# Reading the interface between a minibinder and a DUF2089 protein

The starting design was a helical minibinder of 63 residues, and the model could not say with confidence how it sat on its target, a DUF2089 domain-containing protein from Bacillota. Every structure and binding effect described here was predicted by computer, and none was measured in a laboratory.

Target sequence: MHTQPNWIDSLEPEDLNFIKKFILASGSLKEIAKAYQVTYPTVRLRLDKLIQKIKLAEDTQKDPYISLIQNLALSEKIEVDVAKTLIHAYKNQIKE

Starting binder sequence: MTKKEFRERFEALYAWAKENGLADATLRDYRAWYNFIQRGDMTEEERADRIEEIREEMEEFLQ

Here is the predicted structure of the unmutated complex.
């Protein structure tokens, strides 16, 4: 069992910089959009992509095979419904 | 909010914002965000939060 948060290890420097800016703005997407000179939905897309990346990193911590399937779905190489089916079948196959 | 309800609410907000004059470029960006987020795993609560957040943003753009 791993006790340290490994999701940070999966992040690129650009991700960490965005997290820092998000915290410094107190979660204000308006301030971030203003700073980057982009629209709110552009910042929102960036944030939601980062959220998915963090969720994926936590699943990788638990099982690398699940992480592979989720990465394929995130990169649109397989459909999300297919990814869910594969993950479900895999989990039913293992005991732990 | 179910995945079906999420799609319906987004399309309603999109149409409303377009009718009320939100710029085509901004609408295109909201469509891109929707296309990304609707593929992901969201809880029903997360979907409801996202809809409320974009509704507030769109209203603010139109002020």
């Amino acid at each position: 069992m791993h006790t340290q948060p490994n999701w940070i290890d999966s992040l690129e420097p650009e991700d960490l910089n965005f997290i820092k800016k998000f915290i410094l703005a107190s979660g204000s997407l308006k301030e971030i959009a203003k700073a980057y000179q982009v629209t709110y939905p552009t910042v929102r897309l960036r944030l939601d992509k980062l959220i998915q990346k963090i969720k994926l990193a936590e699943d990788t911590q638990k099982d690398p095979y699940i992480s592979l399937i989720q990465n394929l779905a995130l990169s649109e190489k397989i459909e999300v419904d297919v990814a869910k089916t594969l993950i479900h079948a895999y989990k039913n196959q293992i005991k732990e | 909010m179910t995945k079906k309800e999420f799609r319906e609410r987004f399309e309603a907000l999109y149409a409303w914002a377009k009718e009320n004059g939100l710029a085509d470029a901004t609408l295109r960006d909201y469509r891109a965000w929707y296309n990304f987020i609707q593929r992901g795993d969201m809880t029903e609560e997360e979907r409801a939060d996202r809809i409320e957040e974009i509704r507030e943003e769109m209203e603010e753009f139109l002020q």

Each variant was made by editing the running best binder, initially the starting design.

## The binder's second helix and its surroundings

The first variant, with tryptophan in place of Asp29, was compared with the running best, and its predicted binding was judged worse. A small acid on the second helix became a bulky aromatic, but neither design had a reliable placement from which to read contacts.

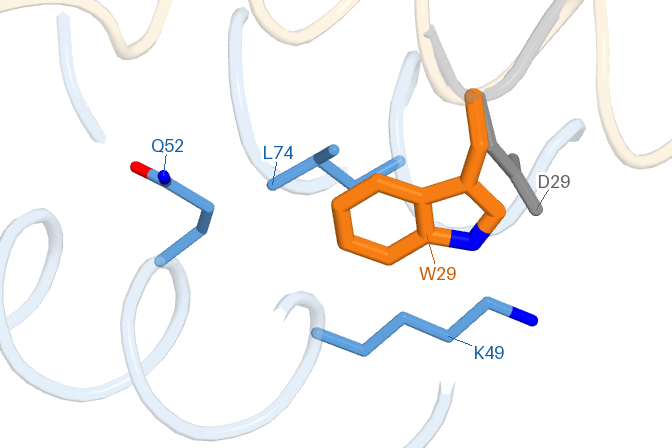
Tryptophan (orange) in place of Asp29 (gray), with target Lys49, Gln52 and Leu74 (blue) and the old binder laid onto the new pose. Throughout, dashed lines are the polar contacts of just the one model drawn; the description keeps to bonds found in a majority of the models.

According to the structural model, glutamate in place of Trp33 decreased binding. Trading a large ring for a charge may have removed a useful packing surface, though the binder's position remained uncertain.

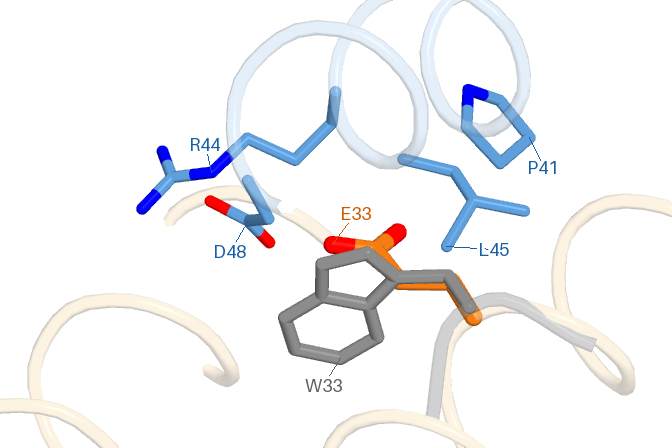
Glutamate in place of Trp33, with target Pro41, Arg44, Leu45 and Asp48.

With leucine in place of Thr26, aspartate in place of Phe36 and glutamine in place of Glu53, the binder was predicted to underperform the running best. The second helix lost a hydroxyl and an aromatic ring, and the third lost a charge. No dependable contacts showed which mattered.

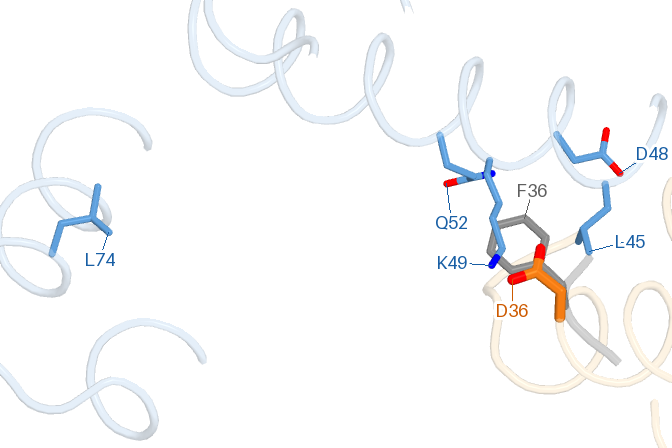
Aspartate in place of Phe36, with target Leu45, Asp48, Lys49 and Gln52.

Once it carried tyrosine in place of Asp29, phenylalanine in place of Asp41 and arginine in place of Glu57, the binder was expected to bind more loosely. Acids disappeared from the second helix, the following loop and the third helix, but the unresolved pose left the cause open.

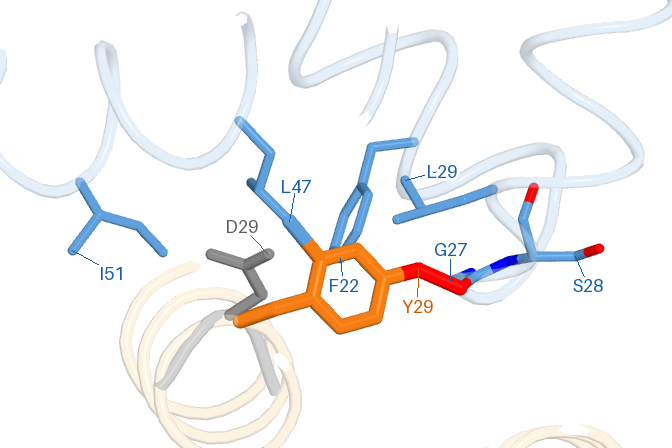
Tyrosine in place of Asp29, with target Phe22, Leu29, Leu47 and Ile51 and the old binder overlaid on the new pose.

A variant with phenylalanine in place of Trp33 was judged worse in predicted binding. The side chain stayed aromatic, so tryptophan's size or ring NH may have counted, a tentative reading without a trustworthy pose.

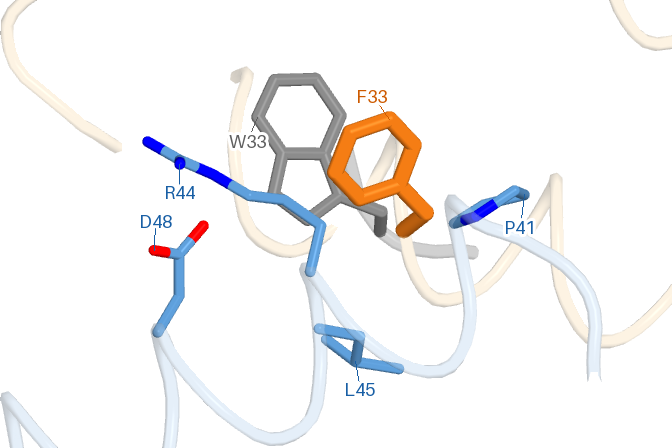
Phenylalanine in place of Trp33, with target Pro41, Arg44, Leu45 and Asp48.

In the model, serine in place of Asp29, tyrosine in place of Trp33 and methionine in place of Glu60 together decreased binding. They removed acids from the second and third helices and shrank a ring. The binder still found no clear seat.

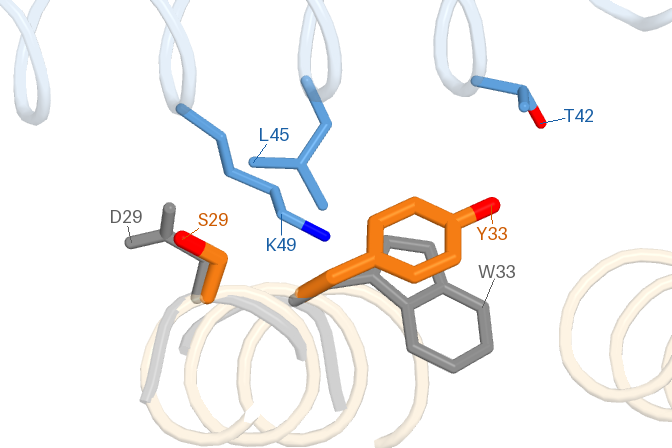
Tyrosine in place of Trp33 and serine in place of Asp29, with target Thr42, Leu45 and Lys49 and the old binder overlaid on the new pose.

Given alanine in place of Tyr30, asparagine in place of Arg39 and glutamine in place of Glu46, the binder fell short of the running best in the prediction. The second helix gave up a ring and a positive charge, and the third an acid, with no reliable structure to explain the result.

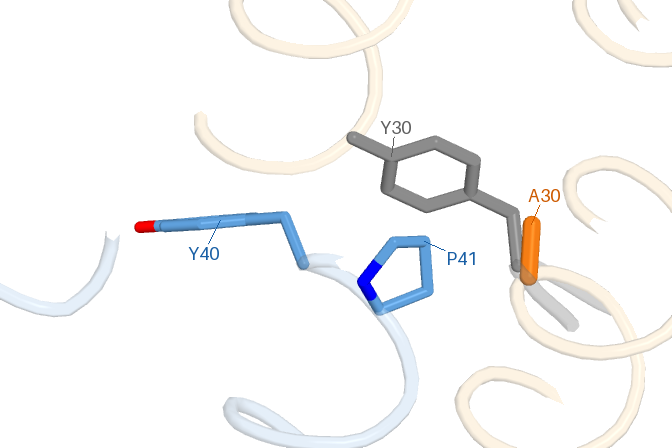
Alanine in place of Tyr30, with target Tyr40 and Pro41.

With threonine in place of Asp29, isoleucine in place of Tyr30 and asparagine in place of Arg50, modelled binding was looser. Threonine and isoleucine branch close to the backbone, which may have suited the second helix poorly. Placement stayed uncertain, and the starting design remained the running best.

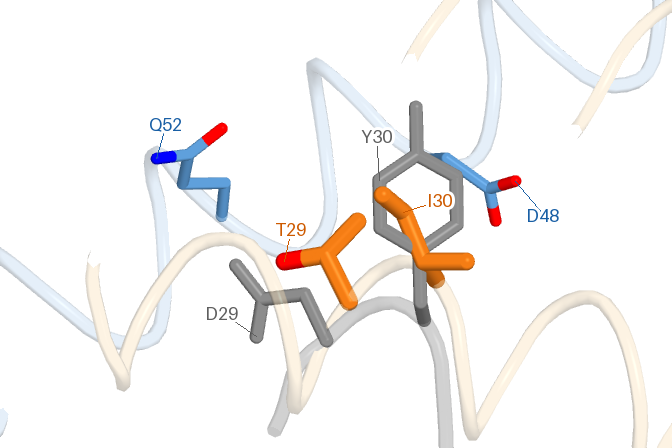
Threonine in place of Asp29 and isoleucine in place of Tyr30, with target Asp48 and Gln52 and the old binder overlaid on the new pose.

## The second helix, the loop and the chain ends

The next variant had tyrosine in place of Trp33, serine in place of Gly40 and glutamate in place of Phe61. Its predicted binding was judged far better, and all three edits were carried forward.

The binder now had a definite pose. Its Tyr33 hydrogen-bonded to target Arg44 and Asp48 and lay against target Arg44 and Leu45, a mixed patch suited to a ring with a polar tip. In the binder's loop, Ser40 only grazed target Gln52, while Glu61, at the end of the third helix, made no lasting contact. This variant alone could not assign the credit.

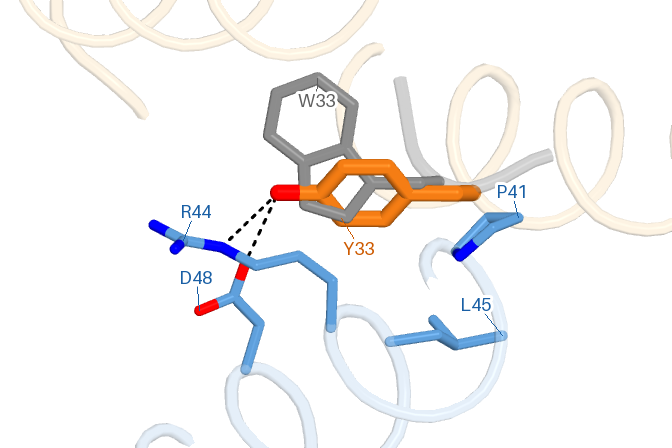
Tyrosine in place of Trp33, with target Pro41, Arg44, Leu45 and Asp48.

According to the model, arginine in place of Lys3, histidine in place of Asp29 and arginine in place of Glu61 greatly decreased binding. Binder Asp29 had hydrogen-bonded to target Thr39 and Thr42 and rested against Thr39 and Pro41. Histidine kept only the Thr39 contacts, and binder Thr26 lost its hold on that residue.

New contacts from binder Met42 to target Asp48 and binder Glu46 to target Lys55 did not compensate. Binder positions 3 and 61 had no steady partners before or after, making histidine the likeliest cause, though the charge reversal at 61 could have contributed.

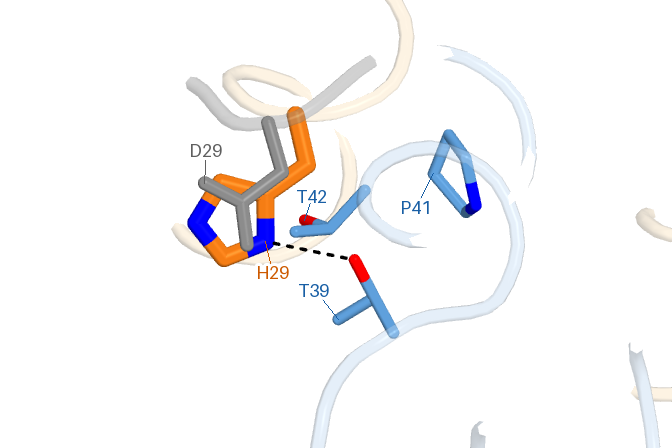
Histidine in place of Asp29, with target Thr39, Pro41 and Thr42.

## Along the target helix from Tyr40 to Gln52

With valine in place of Phe36, glycine in place of Ser40 and valine in place of Glu53, the binder was predicted to underperform the running best by a wide margin. Its Phe36 had covered target Leu45, Asp48, Lys49 and Gln52, whereas valine reached only Leu45. Glycine gave up the loop's faint touch on target Gln52.

Binder Glu53 had packed against and hydrogen-bonded to target Tyr40 and formed a salt bridge with Arg44. Valine merely leaned on that arginine. Target Arg44 also lost its hydrogen bond from binder Tyr33 and its packing with binder Arg50, and the salt bridge from binder Glu57 to target Lys30 broke. The damage was too widespread to pin on one edit.

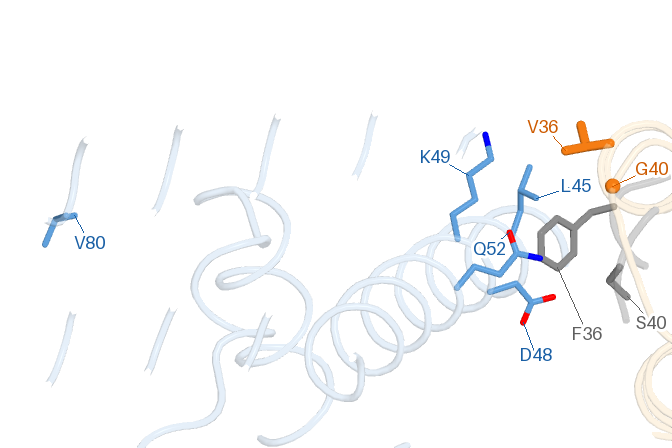
Valine in place of Phe36 and glycine in place of Ser40, with target Leu45, Asp48, Lys49 and Gln52.

Once it had threonine in place of Asp29, glycine in place of Tyr33 and proline in place of Glu60, the binder was expected to bind far more loosely. Threonine touched target Pro41 and Thr42 without aspartate's hydrogen bonds, glycine scarcely reached target Leu45, and proline gave up a salt bridge to target Lys30. The pose shifted, and binder Thr26 left target Thr39. Glycine and proline also tend to destabilize helices, which may have compounded the losses.

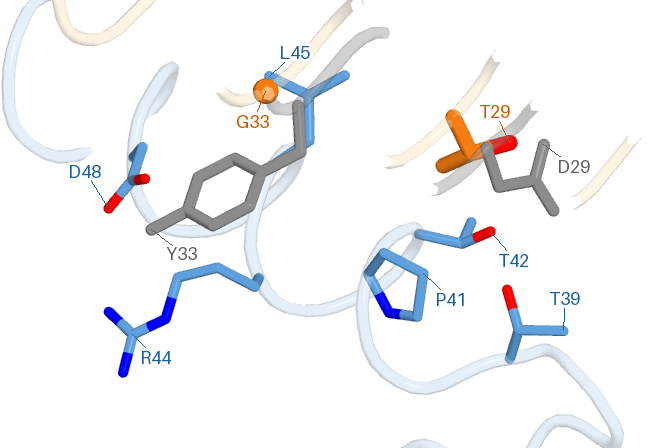
Threonine in place of Asp29 and glycine in place of Tyr33, with target Thr39, Pro41, Thr42, Arg44, Leu45 and Asp48.

A variant with only leucine in place of Phe36 was judged worse in predicted binding. Leucine still met target Leu45, Asp48 and Lys49 but no longer reached Gln52. Being hydrophobic was apparently not enough, and the broader ring seemed to cover this stretch of helix better.

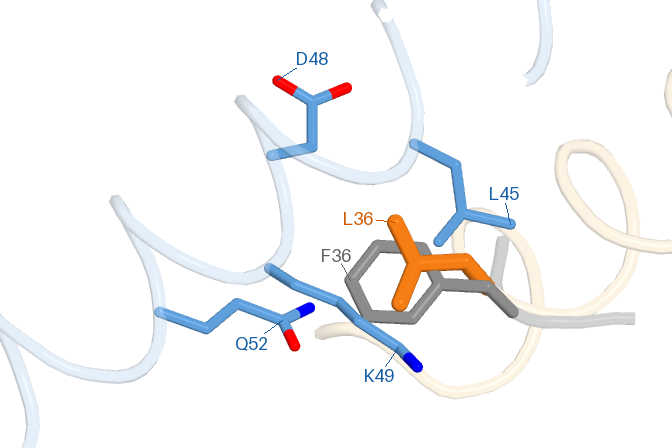
Leucine in place of Phe36, with target Leu45, Asp48, Lys49 and Gln52.

In the model, phenylalanine in place of Ser40 decreased binding. Where serine had brushed target Gln52, the ring settled against Gln52 and Val80, and binder Phe36 gained contact with target Leu74. The added packing did not explain the decline, a reminder that a larger interface need not be a better one.

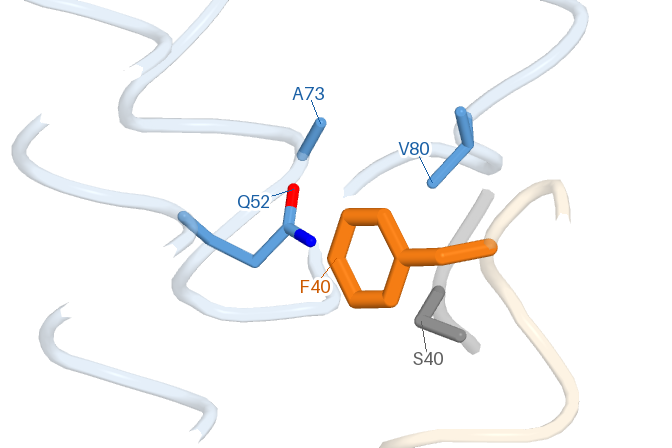
Phenylalanine in place of Ser40, with target Gln52, Ala73 and Val80.

With tryptophan in place of Tyr33, the binder was predicted to outperform the running best, and the edit was kept. Tryptophan lost tyrosine's hydrogen bond to target Arg44 but retained one to Asp48, and it extended the packing from target Arg44 and Leu45 to Tyr40 and Pro41. Elsewhere, binder Met42 met target Asp48, binder Glu46 paired with target Lys55, and binder Glu53 packed against target Arg44.

The larger ring probably filled the site better while still donating a hydrogen bond. Because it restored the starting residue, it also showed that the earlier leap had not required tyrosine.

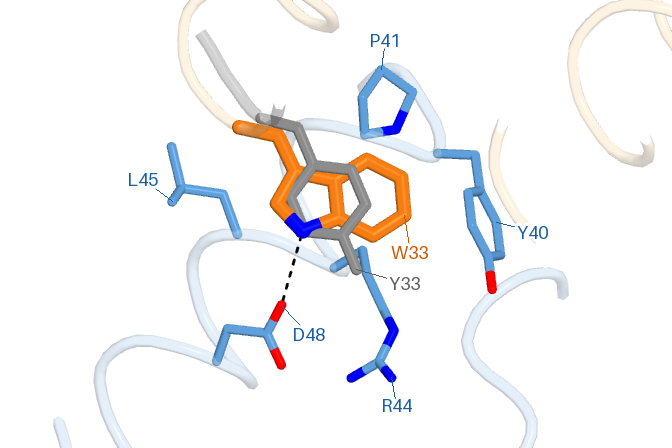
Tryptophan in place of Tyr33, with target Tyr40, Pro41, Arg44, Leu45 and Asp48.

## The polar rim of the site

Given aspartate in place of Glu46, the binder was expected to bind about as before, and the running best stayed unchanged. The shorter acid on the third helix lost the salt bridge to target Lys55. That pairing evidently added little, as is common where water competes for charged groups.

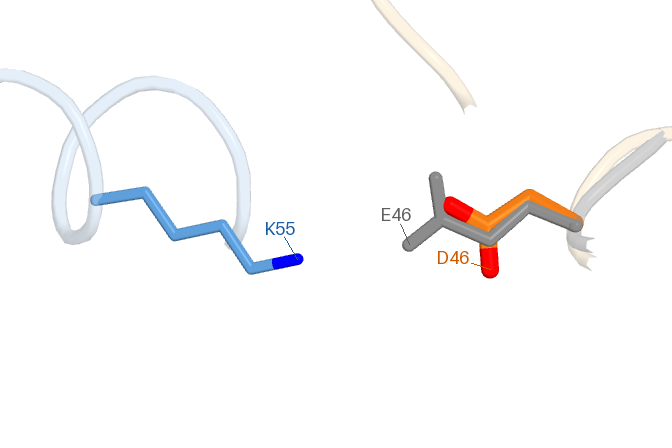
Aspartate in place of Glu46, with target Lys55.

A variant with tyrosine in place of Thr26, lysine in place of Arg50 and arginine in place of Glu60 was judged worse in predicted binding. Tyrosine rested on target Thr39, as threonine had. Lysine kept the salt bridge to target Asp48 and stayed near the like charge of target Arg44 but no longer packed against it, and binder Met42 parted from target Asp48.

At binder position 60, a salt bridge with target Lys30 gave way to contact between positive side chains. Repulsion was a plausible cause, though it was not tested alone.

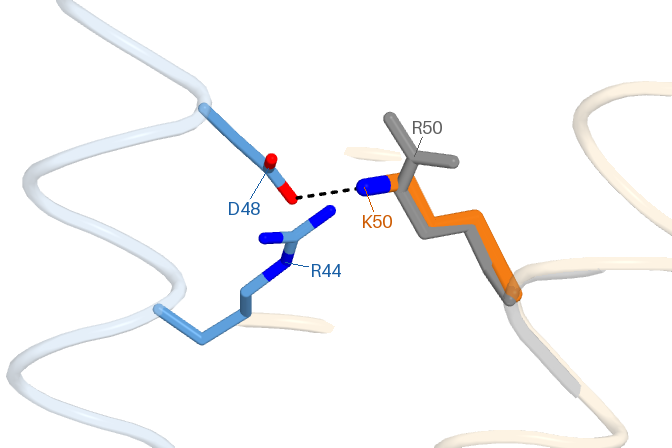
Lysine in place of Arg50, with target Arg44 and Asp48 and the old binder overlaid on the new pose.

According to the model, glutamine in place of Glu57 left binding essentially unaffected, and it was not kept. The neutral amide preserved the packing on target Tyr40 but lost the salt bridge to Lys30, while binder Asp29 stopped packing on target Thr39. Binder Glu60, also a partner of target Lys30, may have made this charge dispensable.

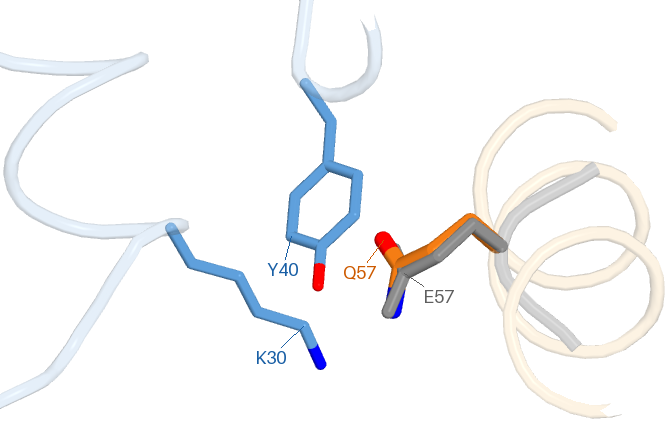
Glutamine in place of Glu57, with target Lys30 and Tyr40.

With tyrosine in place of Asp29, the binder fell far below the running best in the prediction. The ring still lay against target Thr39 and Pro41, but the hydrogen bonds to Thr39 and Thr42 vanished, along with binder Thr26's contact with target Thr39. This single edit suggested that the target's threonine hydroxyls favored a compact acceptor, for which bulk was no substitute.

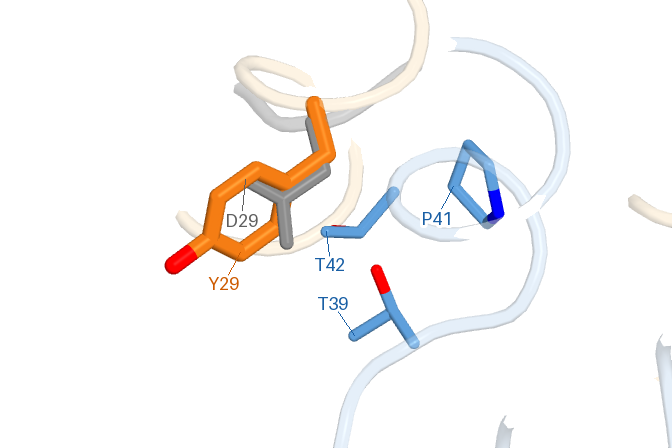
Tyrosine in place of Asp29, with target Thr39, Pro41 and Thr42.

## The interface as a whole

The best design overall was the variant that restored Trp33: MTKKEFRERFEALYAWAKENGLADATLRDYRAWYNFIQRSDMTEEERADRIEEIREEMEEELQ

It had a confidently modelled interface and far better predicted binding than the start, yet differed only by serine in place of Gly40 and glutamate in place of Phe61. Neither was a main contact, and their shares of the gain were never separated. Serine may have steadied the loop, and glutamate may have discouraged competing poses, but the contacts could not establish either idea.

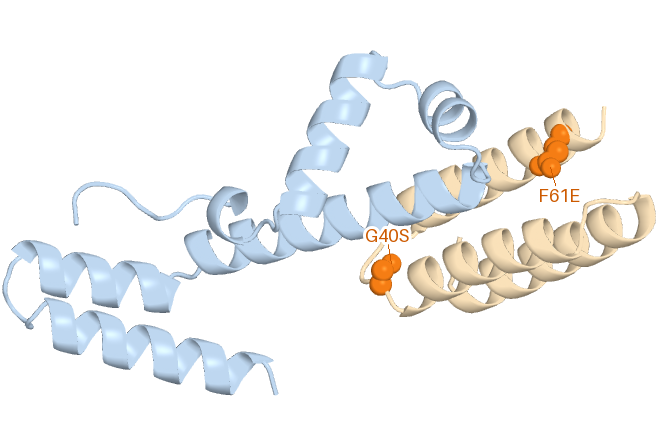
The whole final complex, with the target pale blue, the binder pale orange and the side chains that differ from the start as orange spheres.

The predictions favored a binder anchored by its second helix: a small acid at position 29 for target Thr39 and Thr42, tryptophan at 33 to span target Tyr40, Pro41, Arg44 and Leu45 while bonding to Asp48, and phenylalanine at 36 to reach from target Leu45 to Gln52. Binder Thr26, Tyr30 and Met42 added packing around these anchors.

On the third helix, the favored design paired Arg50 with target Asp48, Glu53 with target Tyr40 and Arg44, and Glu60 with target Lys30, although these binder positions were only edited in combinations. The salt bridges from binder Glu46 and Glu57 could each be spared. Overall, the predictions favored keeping the binder's Ser40 and Glu61, and avoiding replacements for Asp29, smaller side chains at 33 or 36, a bulky ring at 40 and, less certainly, a positive charge facing target Lys30.